# Side-chain swaps in a minibinder against a bulb-type lectin domain

The target is a bacterial bulb-type lectin domain-containing protein, or possibly one domain of it, and the binder has 66 residues.

Target sequence: MDLANGNVVSATLAGNTTFTFTGATASTACSFGLYLTQDATGSRTVTWPASVKWSGGAPTLSTAANAVDILVFETINGGTTWYGSLVGTNFS

Starting binder: SRNITLEFNKDGAITMVFVTDSKRNMKIIAAAMKRLAKEDPNVSVESETEKGGIHVLIVRKRPPNQ

Modelled complex:
């Protein structure tokens, strides 16, 4: 995974959040990085799309206010299955 | 309730759609995204709308192809 040459998006968790991933096509591999920032309250939870399979099980995200977690996701079958990995946690 | 949809566009951009019924939460999200857009030329806030108590913010991240 080469995040320097791929898409990276940033999202601040302003409440407990559900993610949906759409629009990936079967004809192209899609990958992206996601920086998740807890807001000043912290402890916001995330529900990931059911299509996501995790390296080593569902990730434990940071709970500290303003903490940043970095995740990466990849699909090669148009979003039917996403492979997710927690790259780093609790950057502050 | 609160949702973030990431839509992968054919041109390689990612459209982020933030939906919430909380005006307070939308203020937090919009401020963060507007700050990011000032710092990252590939991020733009496309719209911020409200209808019937549902707040929607649309943000576009263009690929760093150049």
């Amino acid at each position: 995974m080469d995040l320097a040459n791929g898409n990276v998006v940033s999202a601040t968790l302003a409440g407990n959040t559900t993610f949906t991933f759409t629009g990936a096509t079967a004809s192209t591999a899609c990958s992206f990085g996601l920086y998740l920032t807890q807001d000043a309250t912290g402890s916001r939870t995330v529900t990931w799309p059911a299509s996501v399979k995790w390296s080593g099980g569902a990730p434990t995200l940071s709970t500290a206010a303003n903490a940043v977690d970095i995740l990466v996701f990849e699909t090669i079958n148009g979003g039917t299955t996403w492979y997710g990995s927690l790259v780093g946690t609790n950057f502050s | 309730s609160r949702n973030i949809t990431l839509e992968f566009n054919k041109d390689g951009a990612i459209t982020m759609v933030f939906v919430t019924d909380s005006k307070r939460n939308m203020k937090i999200i919009a401020a963060a995204m507007k700050r990011l857009a000032k710092e990252d030329p590939n991020v733009s806030v496309e719209s911020e709308t409200e209808k019937g108590g549902i707040h929607v913010l649309i943000v576009r991240k263009r690929p760093p192809n150049q």

The binder's first strand pairs with a target strand through backbone hydrogen bonds to T18, T20 and T22. Binder I4, L6 and F8 cover a hydrophobic surface that includes target F19, F21, F32 and W82. Alongside, binder I14, M16 and K61 meet the target strand from N7 to V9, and the binder's helix rests on target A14.

Nothing here has been assayed: all structures and effects on binding are a model's predictions. Every swap is in the binder, and each mutant is built on and compared with the reference, the best design so far.

## R to M at position 2, E to L at 7, G to T at 12

Predicted affinity is far lower, and the starting design remains the reference. The mutant cannot be placed reliably, so any explanation is tentative. Binder G12 makes a backbone hydrogen bond to target N7, which a branched threonine might disturb, but either other swap could be responsible.

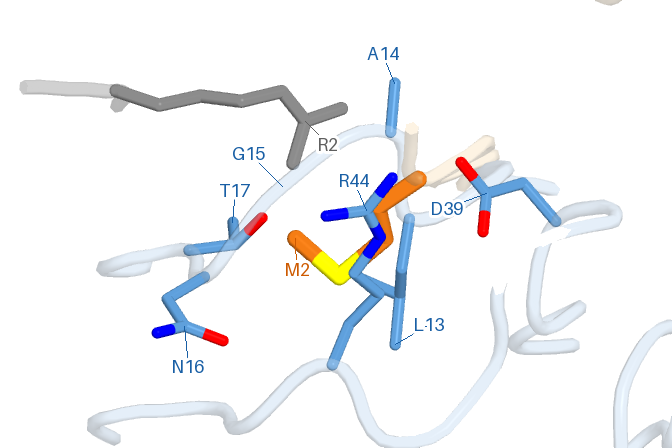
R to M at position 2, overlaid on the reference pose near target A14, G15 and T17, with the old side chain gray, the new one orange and target residues blue. Dashes in these pictures mark polar contacts in a single prediction; only those that persist from model to model count as bonds in the text.

## N to H at position 3, L to E at 6, I to L at 29

The modelled interface deteriorates sharply, leaving no dependable arrangement of the chains. In the reference, binder L6 lies against target F21 and F32. Burying a carboxylate among aromatic rings is costly, making this swap the likeliest cause.

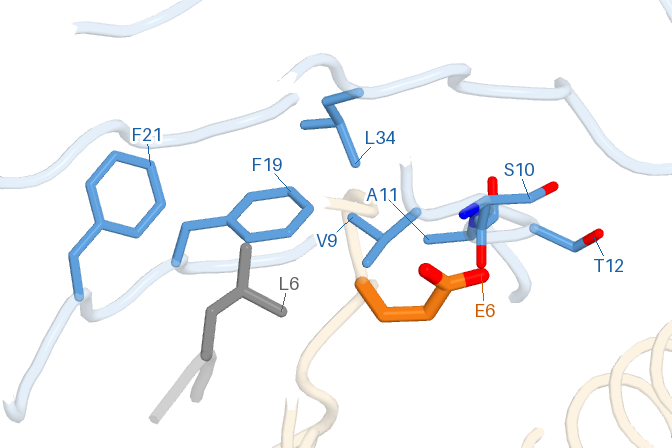
L to E at position 6, overlaid on the reference pose near target V9, F19 and F21.

## I to V at position 4, K to R at 61

Both swaps are conservative, yet predicted affinity is far lower and the binder's placement is uncertain. Valine may cover target T17 and F19 less fully than isoleucine, or arginine may fit poorly where lysine bonds to the backbone of target V8.

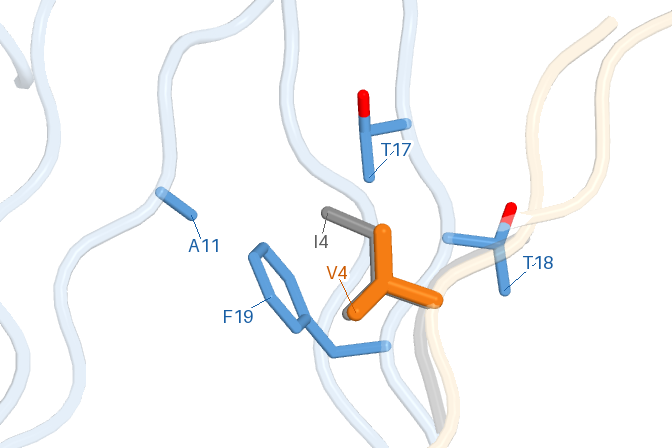
I to V at position 4, beside target T17, T18 and F19.

## E to H at position 7, I to W at 14

This mutant has much lower predicted affinity and yields no trustworthy complex. Binder E7 only grazes target T22, whereas I14, on the second strand, nestles among target N7, V9 and F32. Tryptophan may be too bulky for that space.

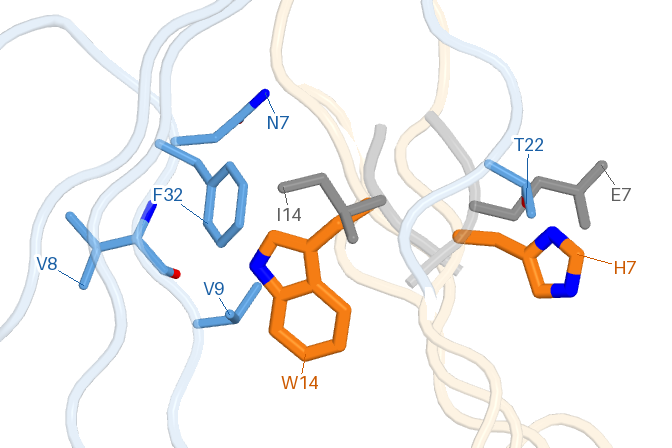
I to W at position 14 and E to H at 7, overlaid on the reference pose near target N7, V9, T22 and F32.

## R to Y at position 2, M to N at 16, P to T at 64

The modelled interface deteriorates severely, and no reliable geometry emerges. Asparagine puts a short polar group where methionine covers target V9, while tyrosine may not reproduce arginine's hydrogen bonds to target T12 and T17. Binder P64, in a loop, has little contact to lose.

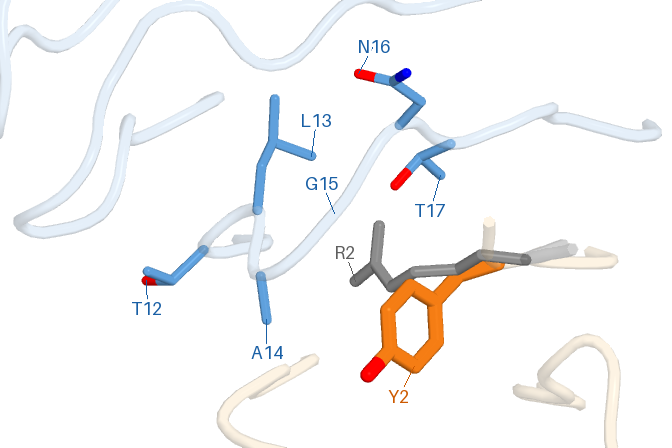
R to Y at position 2, beside target T12, G15 and T17.

## R to H at position 2, E to R at 7

Predicted affinity is far higher, and this mutant becomes the reference. Binder H2 gives up the hydrogen bonds to target T12 and T17, but lies against G15 and T17 and stays paired with T18. Binder R7, like the glutamate before it, only brushes target T22. Elsewhere, binder L6 gains contact with target F19, and binder K61 gains hydrogen bonds to target N7. This suggests better overall seating, which cannot be credited to either swap alone.

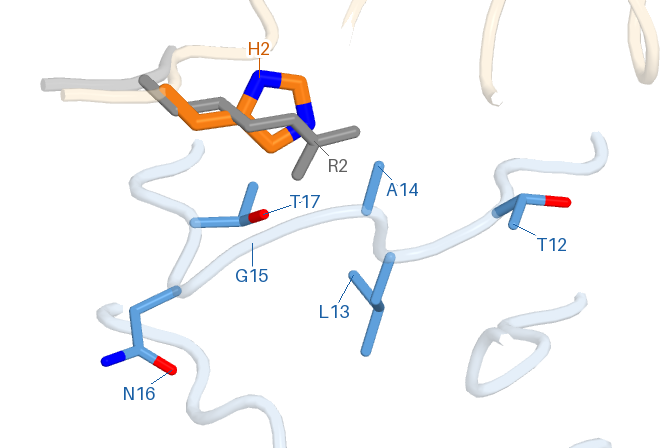
R to H at position 2, beside target T12, G15 and T17.

## F to Y at position 8, K to W at 61, P to N at 63

Predicted affinity is about unchanged, so the reference stays. Binder Y8 leaves target F21, F32 and W82 for C30 and S31. Binder W61 keeps a backbone bond to target N7 and covers V9 and S10, but lacks lysine's other hydrogen bonds. Binder N63 loosens the contact with target N7. The new packing may offset these losses.

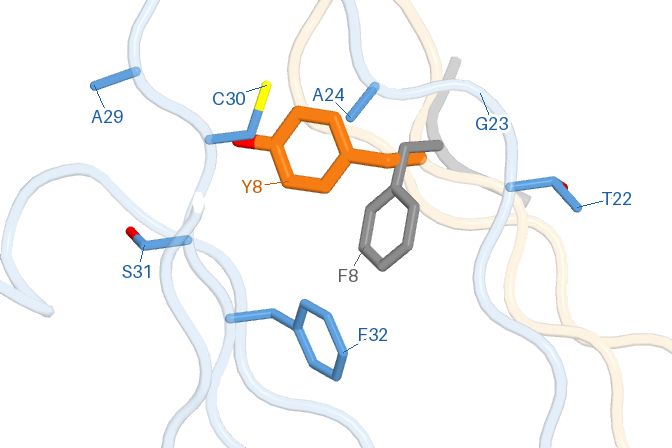
F to Y at position 8, beside target C30, S31 and F32.

## N to D at position 25, I to M at 29

With these two helix swaps, the modelled interface deteriorates greatly. Binder D25 still touches target A14 but loses the hydrogen bond to its backbone, and binder M29 shifts from target A14 to T12. Binder L6, M16 and P63 also lose contacts, suggesting a disturbance that spreads beyond the helix.

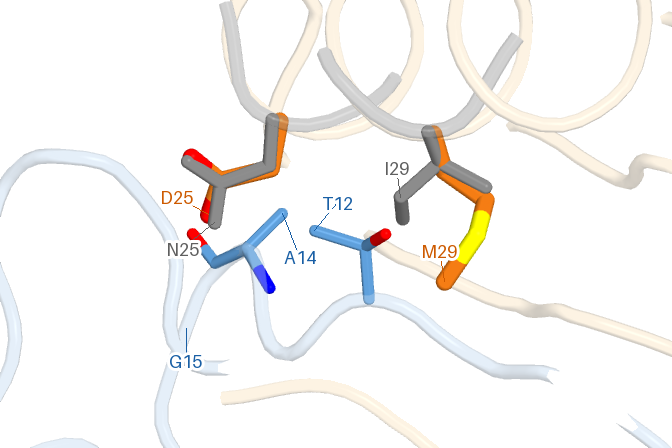
N to D at position 25 and I to M at 29, beside target T12, A14 and G15.

## H to R at position 2, M to W at 33

Predicted affinity is much lower. The restored arginine adds contacts with target A14 and N16, and binder W33, like methionine, only skims target S10. However, binder N25 and I28 no longer pack against target A14. Either larger side chain might be displacing the helix.

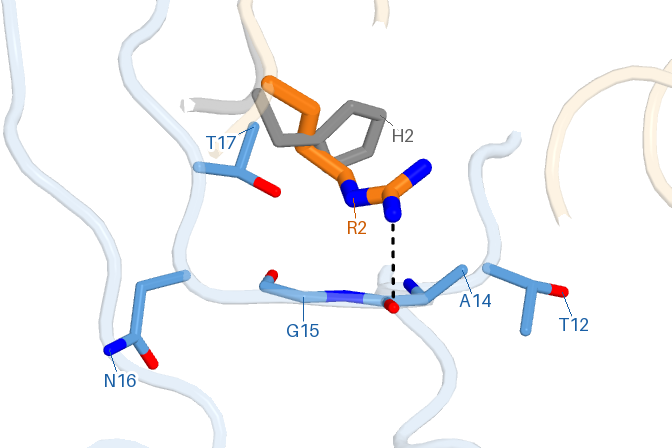
H to R at position 2, beside target A14, G15, N16 and T17.

## N to Q at position 3, I to M at 14, L to M at 36

The modelled interface deteriorates sharply. Binder Q3 stays peripheral, M14 keeps isoleucine's partners, and M36 settles against target S10, so local contacts explain little. The cost may lie elsewhere: binder F8 loses target F21, and target N7 loses a hydrogen bond from binder K61 and its packing with binder P63.

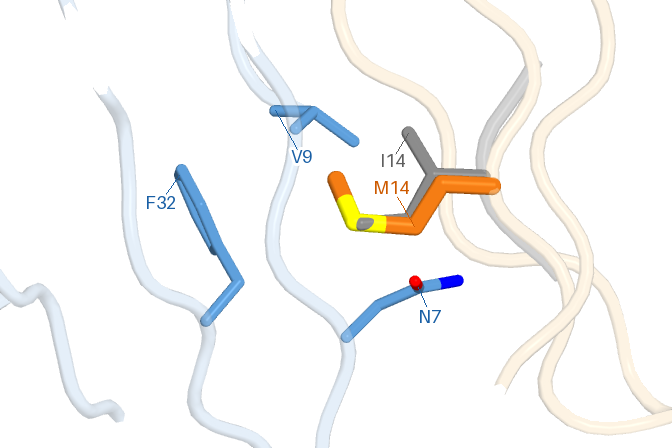
I to M at position 14, beside target N7, V9 and F32.

## H to V at position 2

This single swap gives higher predicted affinity and is carried into the reference. Histidine's packing against target G15 and T17 disappears, but the binder backbone now bonds to target N16 as well as T18. Valine favors strand conformations and may steady the end of the pairing. The benefit apparently outweighs a lost hydrogen bond between binder N25 and target A14.

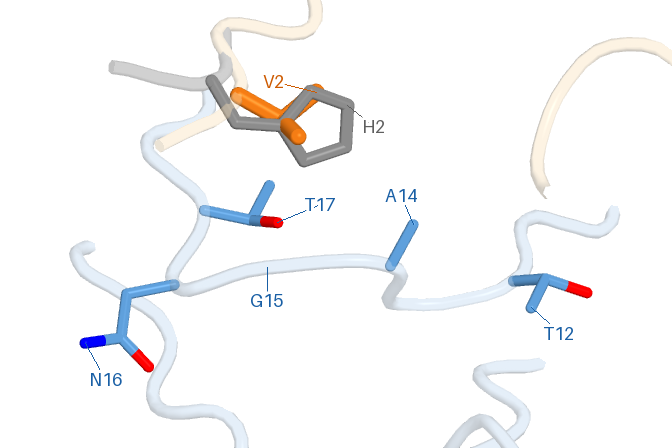
H to V at position 2, beside target G15, N16 and T17.

## K to F at position 10, N to E at 25, L to R at 36

The modelled interface improves, and all three swaps join the reference. Local changes are too modest to explain why: binder F10, in a loop, now brushes target A24 and A26, while binder E25 still rests on target A14 and binder R36 only grazes target S10. The gain may be indirect, since binder T5, F8 and K61 add packing against target T22, T25 and V8, respectively.

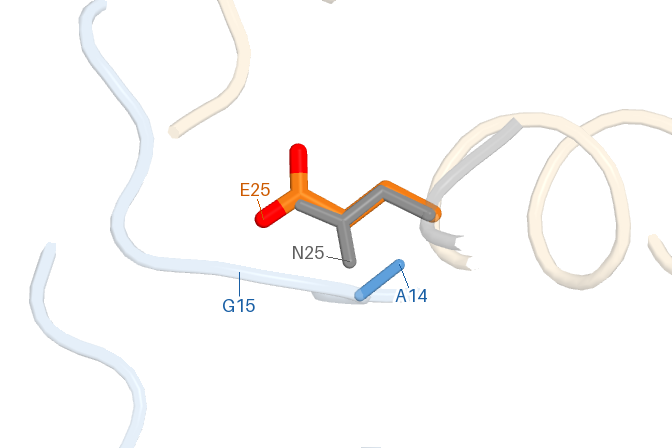
N to E at position 25, beside target A14 and G15.

## K to Y at position 61

Predicted affinity is lower. Tyrosine, on the binder's fourth strand, keeps contact with target V9 and bonds to the backbone of S10, but forfeits lysine's hydrogen bonds to target N7 and V8. A slender, flexible chain ending in an amine seems to suit those polar groups better than this ring does.

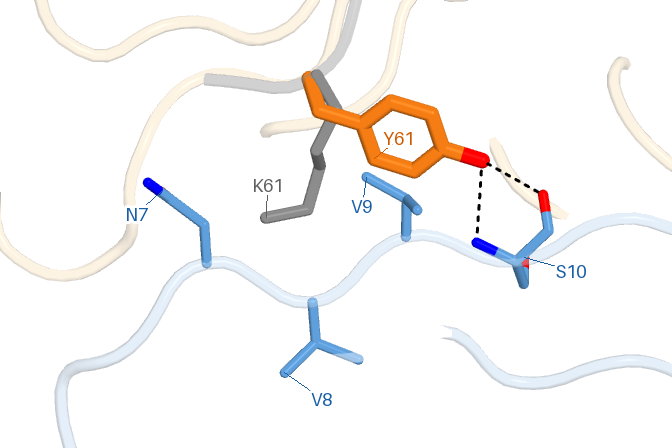
K to Y at position 61, beside target N7, V8, V9 and S10.

## N to E at position 3

Predicted affinity is essentially level, and the swap is not kept. Both side chains make only glancing contact with target T18. Strand side chains alternate in direction, so this one probably points away from the surface that binder I4 covers, leaving room for a charge.

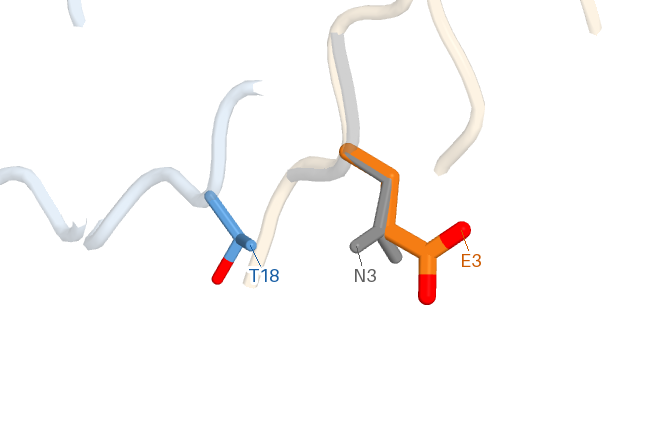
N to E at position 3, beside target T18.

## M to Y at position 16, F to W at 18, E to L at 25

The modelled interface deteriorates drastically, with no credible placement of the binder. Two second-strand side chains grow, opposite target V9 and A11, so crowding is plausible. A contribution from the leucine, at a position facing target A14, cannot be excluded.

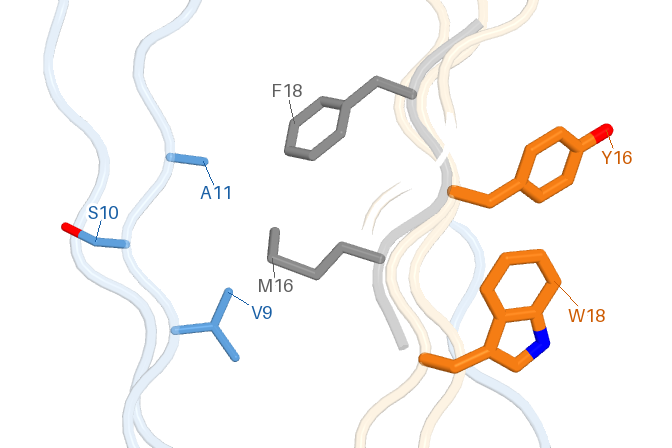
M to Y at position 16 and F to W at 18, beside target V9, S10 and A11.

## V to S at position 2, K to Y at 61

The pair gives lower predicted affinity. Serine preserves the backbone bonds to target N16 and T18, while tyrosine again loses the bonds to target N7 and V8. The outcome resembles that of tyrosine alone, so position 61 probably accounts for much of it.

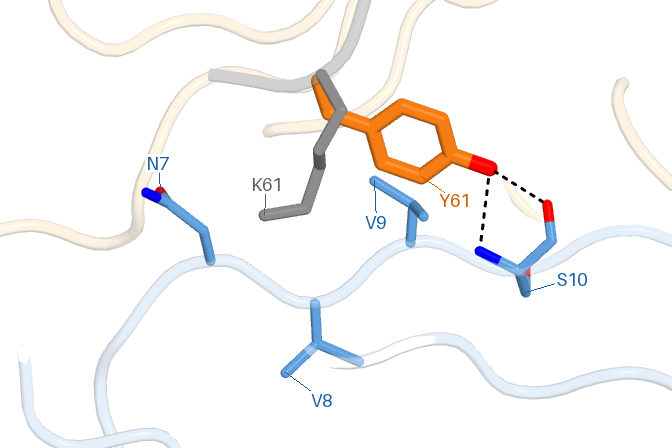
K to Y at position 61, with target N7 through S10.

## D to L at position 11, K to E at 61

Predicted affinity is far lower. Binder position 11, in a loop, loses only a faint contact with target A26. Binder E61 still touches target V9 but makes none of lysine's hydrogen bonds. A carboxylate cannot donate to carbonyl oxygens as an amine can, which points to the charge reversal as the likelier cause.

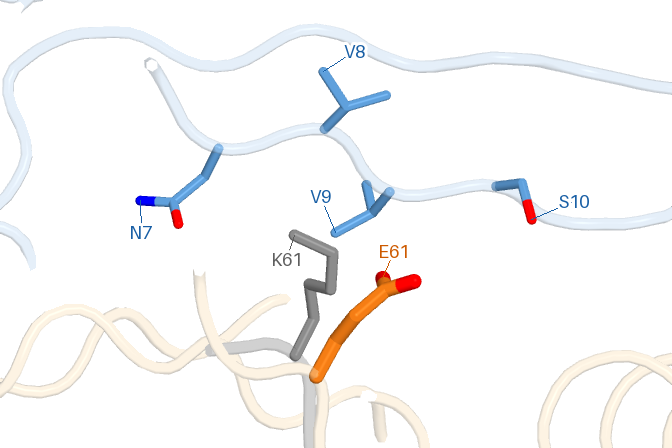
K to E at position 61, beside target N7, V8 and V9.

## N to L at position 9, P to Y at 63

The modelled interface deteriorates. Leucine loses asparagine's light touch on target A24 and A26, while tyrosine covers target G6 as well as N7. That extra packing may not repay a lost hydrogen bond from binder K61 to target N7 and reduced packing at binder T5 and F8.

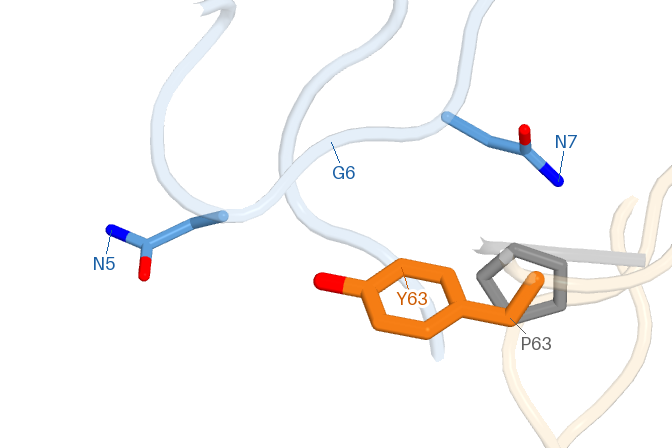
P to Y at position 63, beside target N5, G6 and N7.

## F to W at position 8, P to Q at 63

Predicted affinity is lower, and the reference stands. Tryptophan keeps target F32 and W82 but trades F21 and T25 for G23 and C30. Glutamine hardly reaches target N7, and binder K61 loses its bonds to that residue. Proline's rigidity may help position the nearby lysine, although the two swaps cannot be separated.

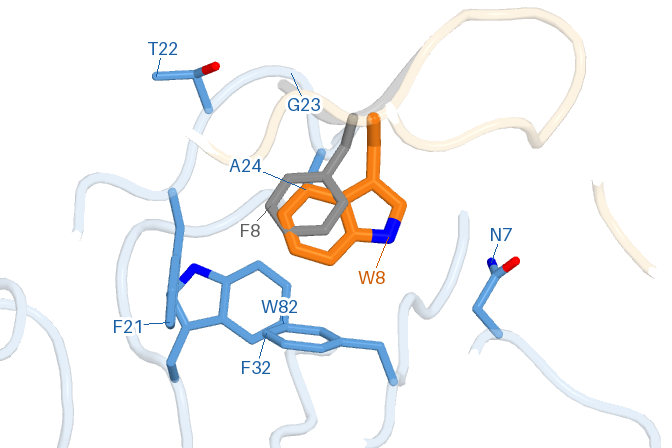
F to W at position 8, beside target F21, G23, F32 and W82.

## The resulting design and what the target wants

The best design in the series differs from the start by R to V at position 2, E to R at 7, K to F at 10, N to E at 25 and L to R at 36. Its predicted affinity is far higher, and its interface is modelled with confidence.

Final binder: SVNITLRFNFDGAITMVFVTDSKREMKIIAAAMKRRAKEDPNVSVESETEKGGIHVLIVRKRPPNQ

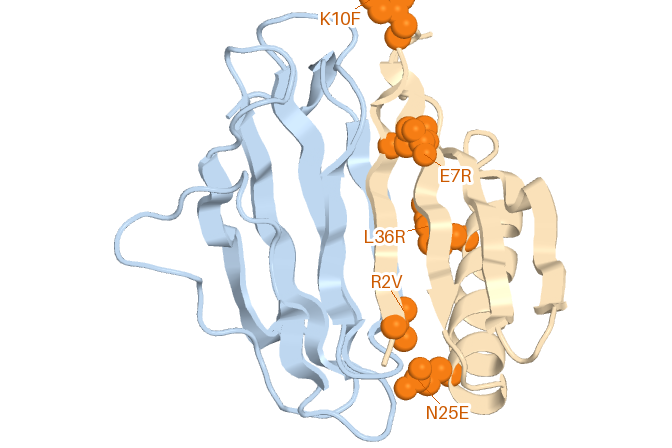
The whole final complex, with the target pale blue, the binder pale orange and side chains that differ from the start as orange spheres.

The predictions favor a binder strand paired with the target backbone from N16 to T22, with a compact, strand-forming valine at binder position 2. Hydrophobic binder residues I4, L6, F8, I14 and M16 cover the target's aromatic patch and V9, while binder E25, I28 and I29 hold the helix against target A14. At binder position 61 they favor lysine, bonded to target N7 and V8, with proline nearby at 63, although tryptophan at 61 is tolerated in one combination. Peripheral binder position 3 accepts glutamate.

The predictions disfavor tyrosine at binder position 61. With less certainty, because the swaps come in groups, they also argue against acidic residues at 6 or 61, a short polar residue at 16, larger rings at 14, 16 or 18, and changes that draw the helix away from target A14.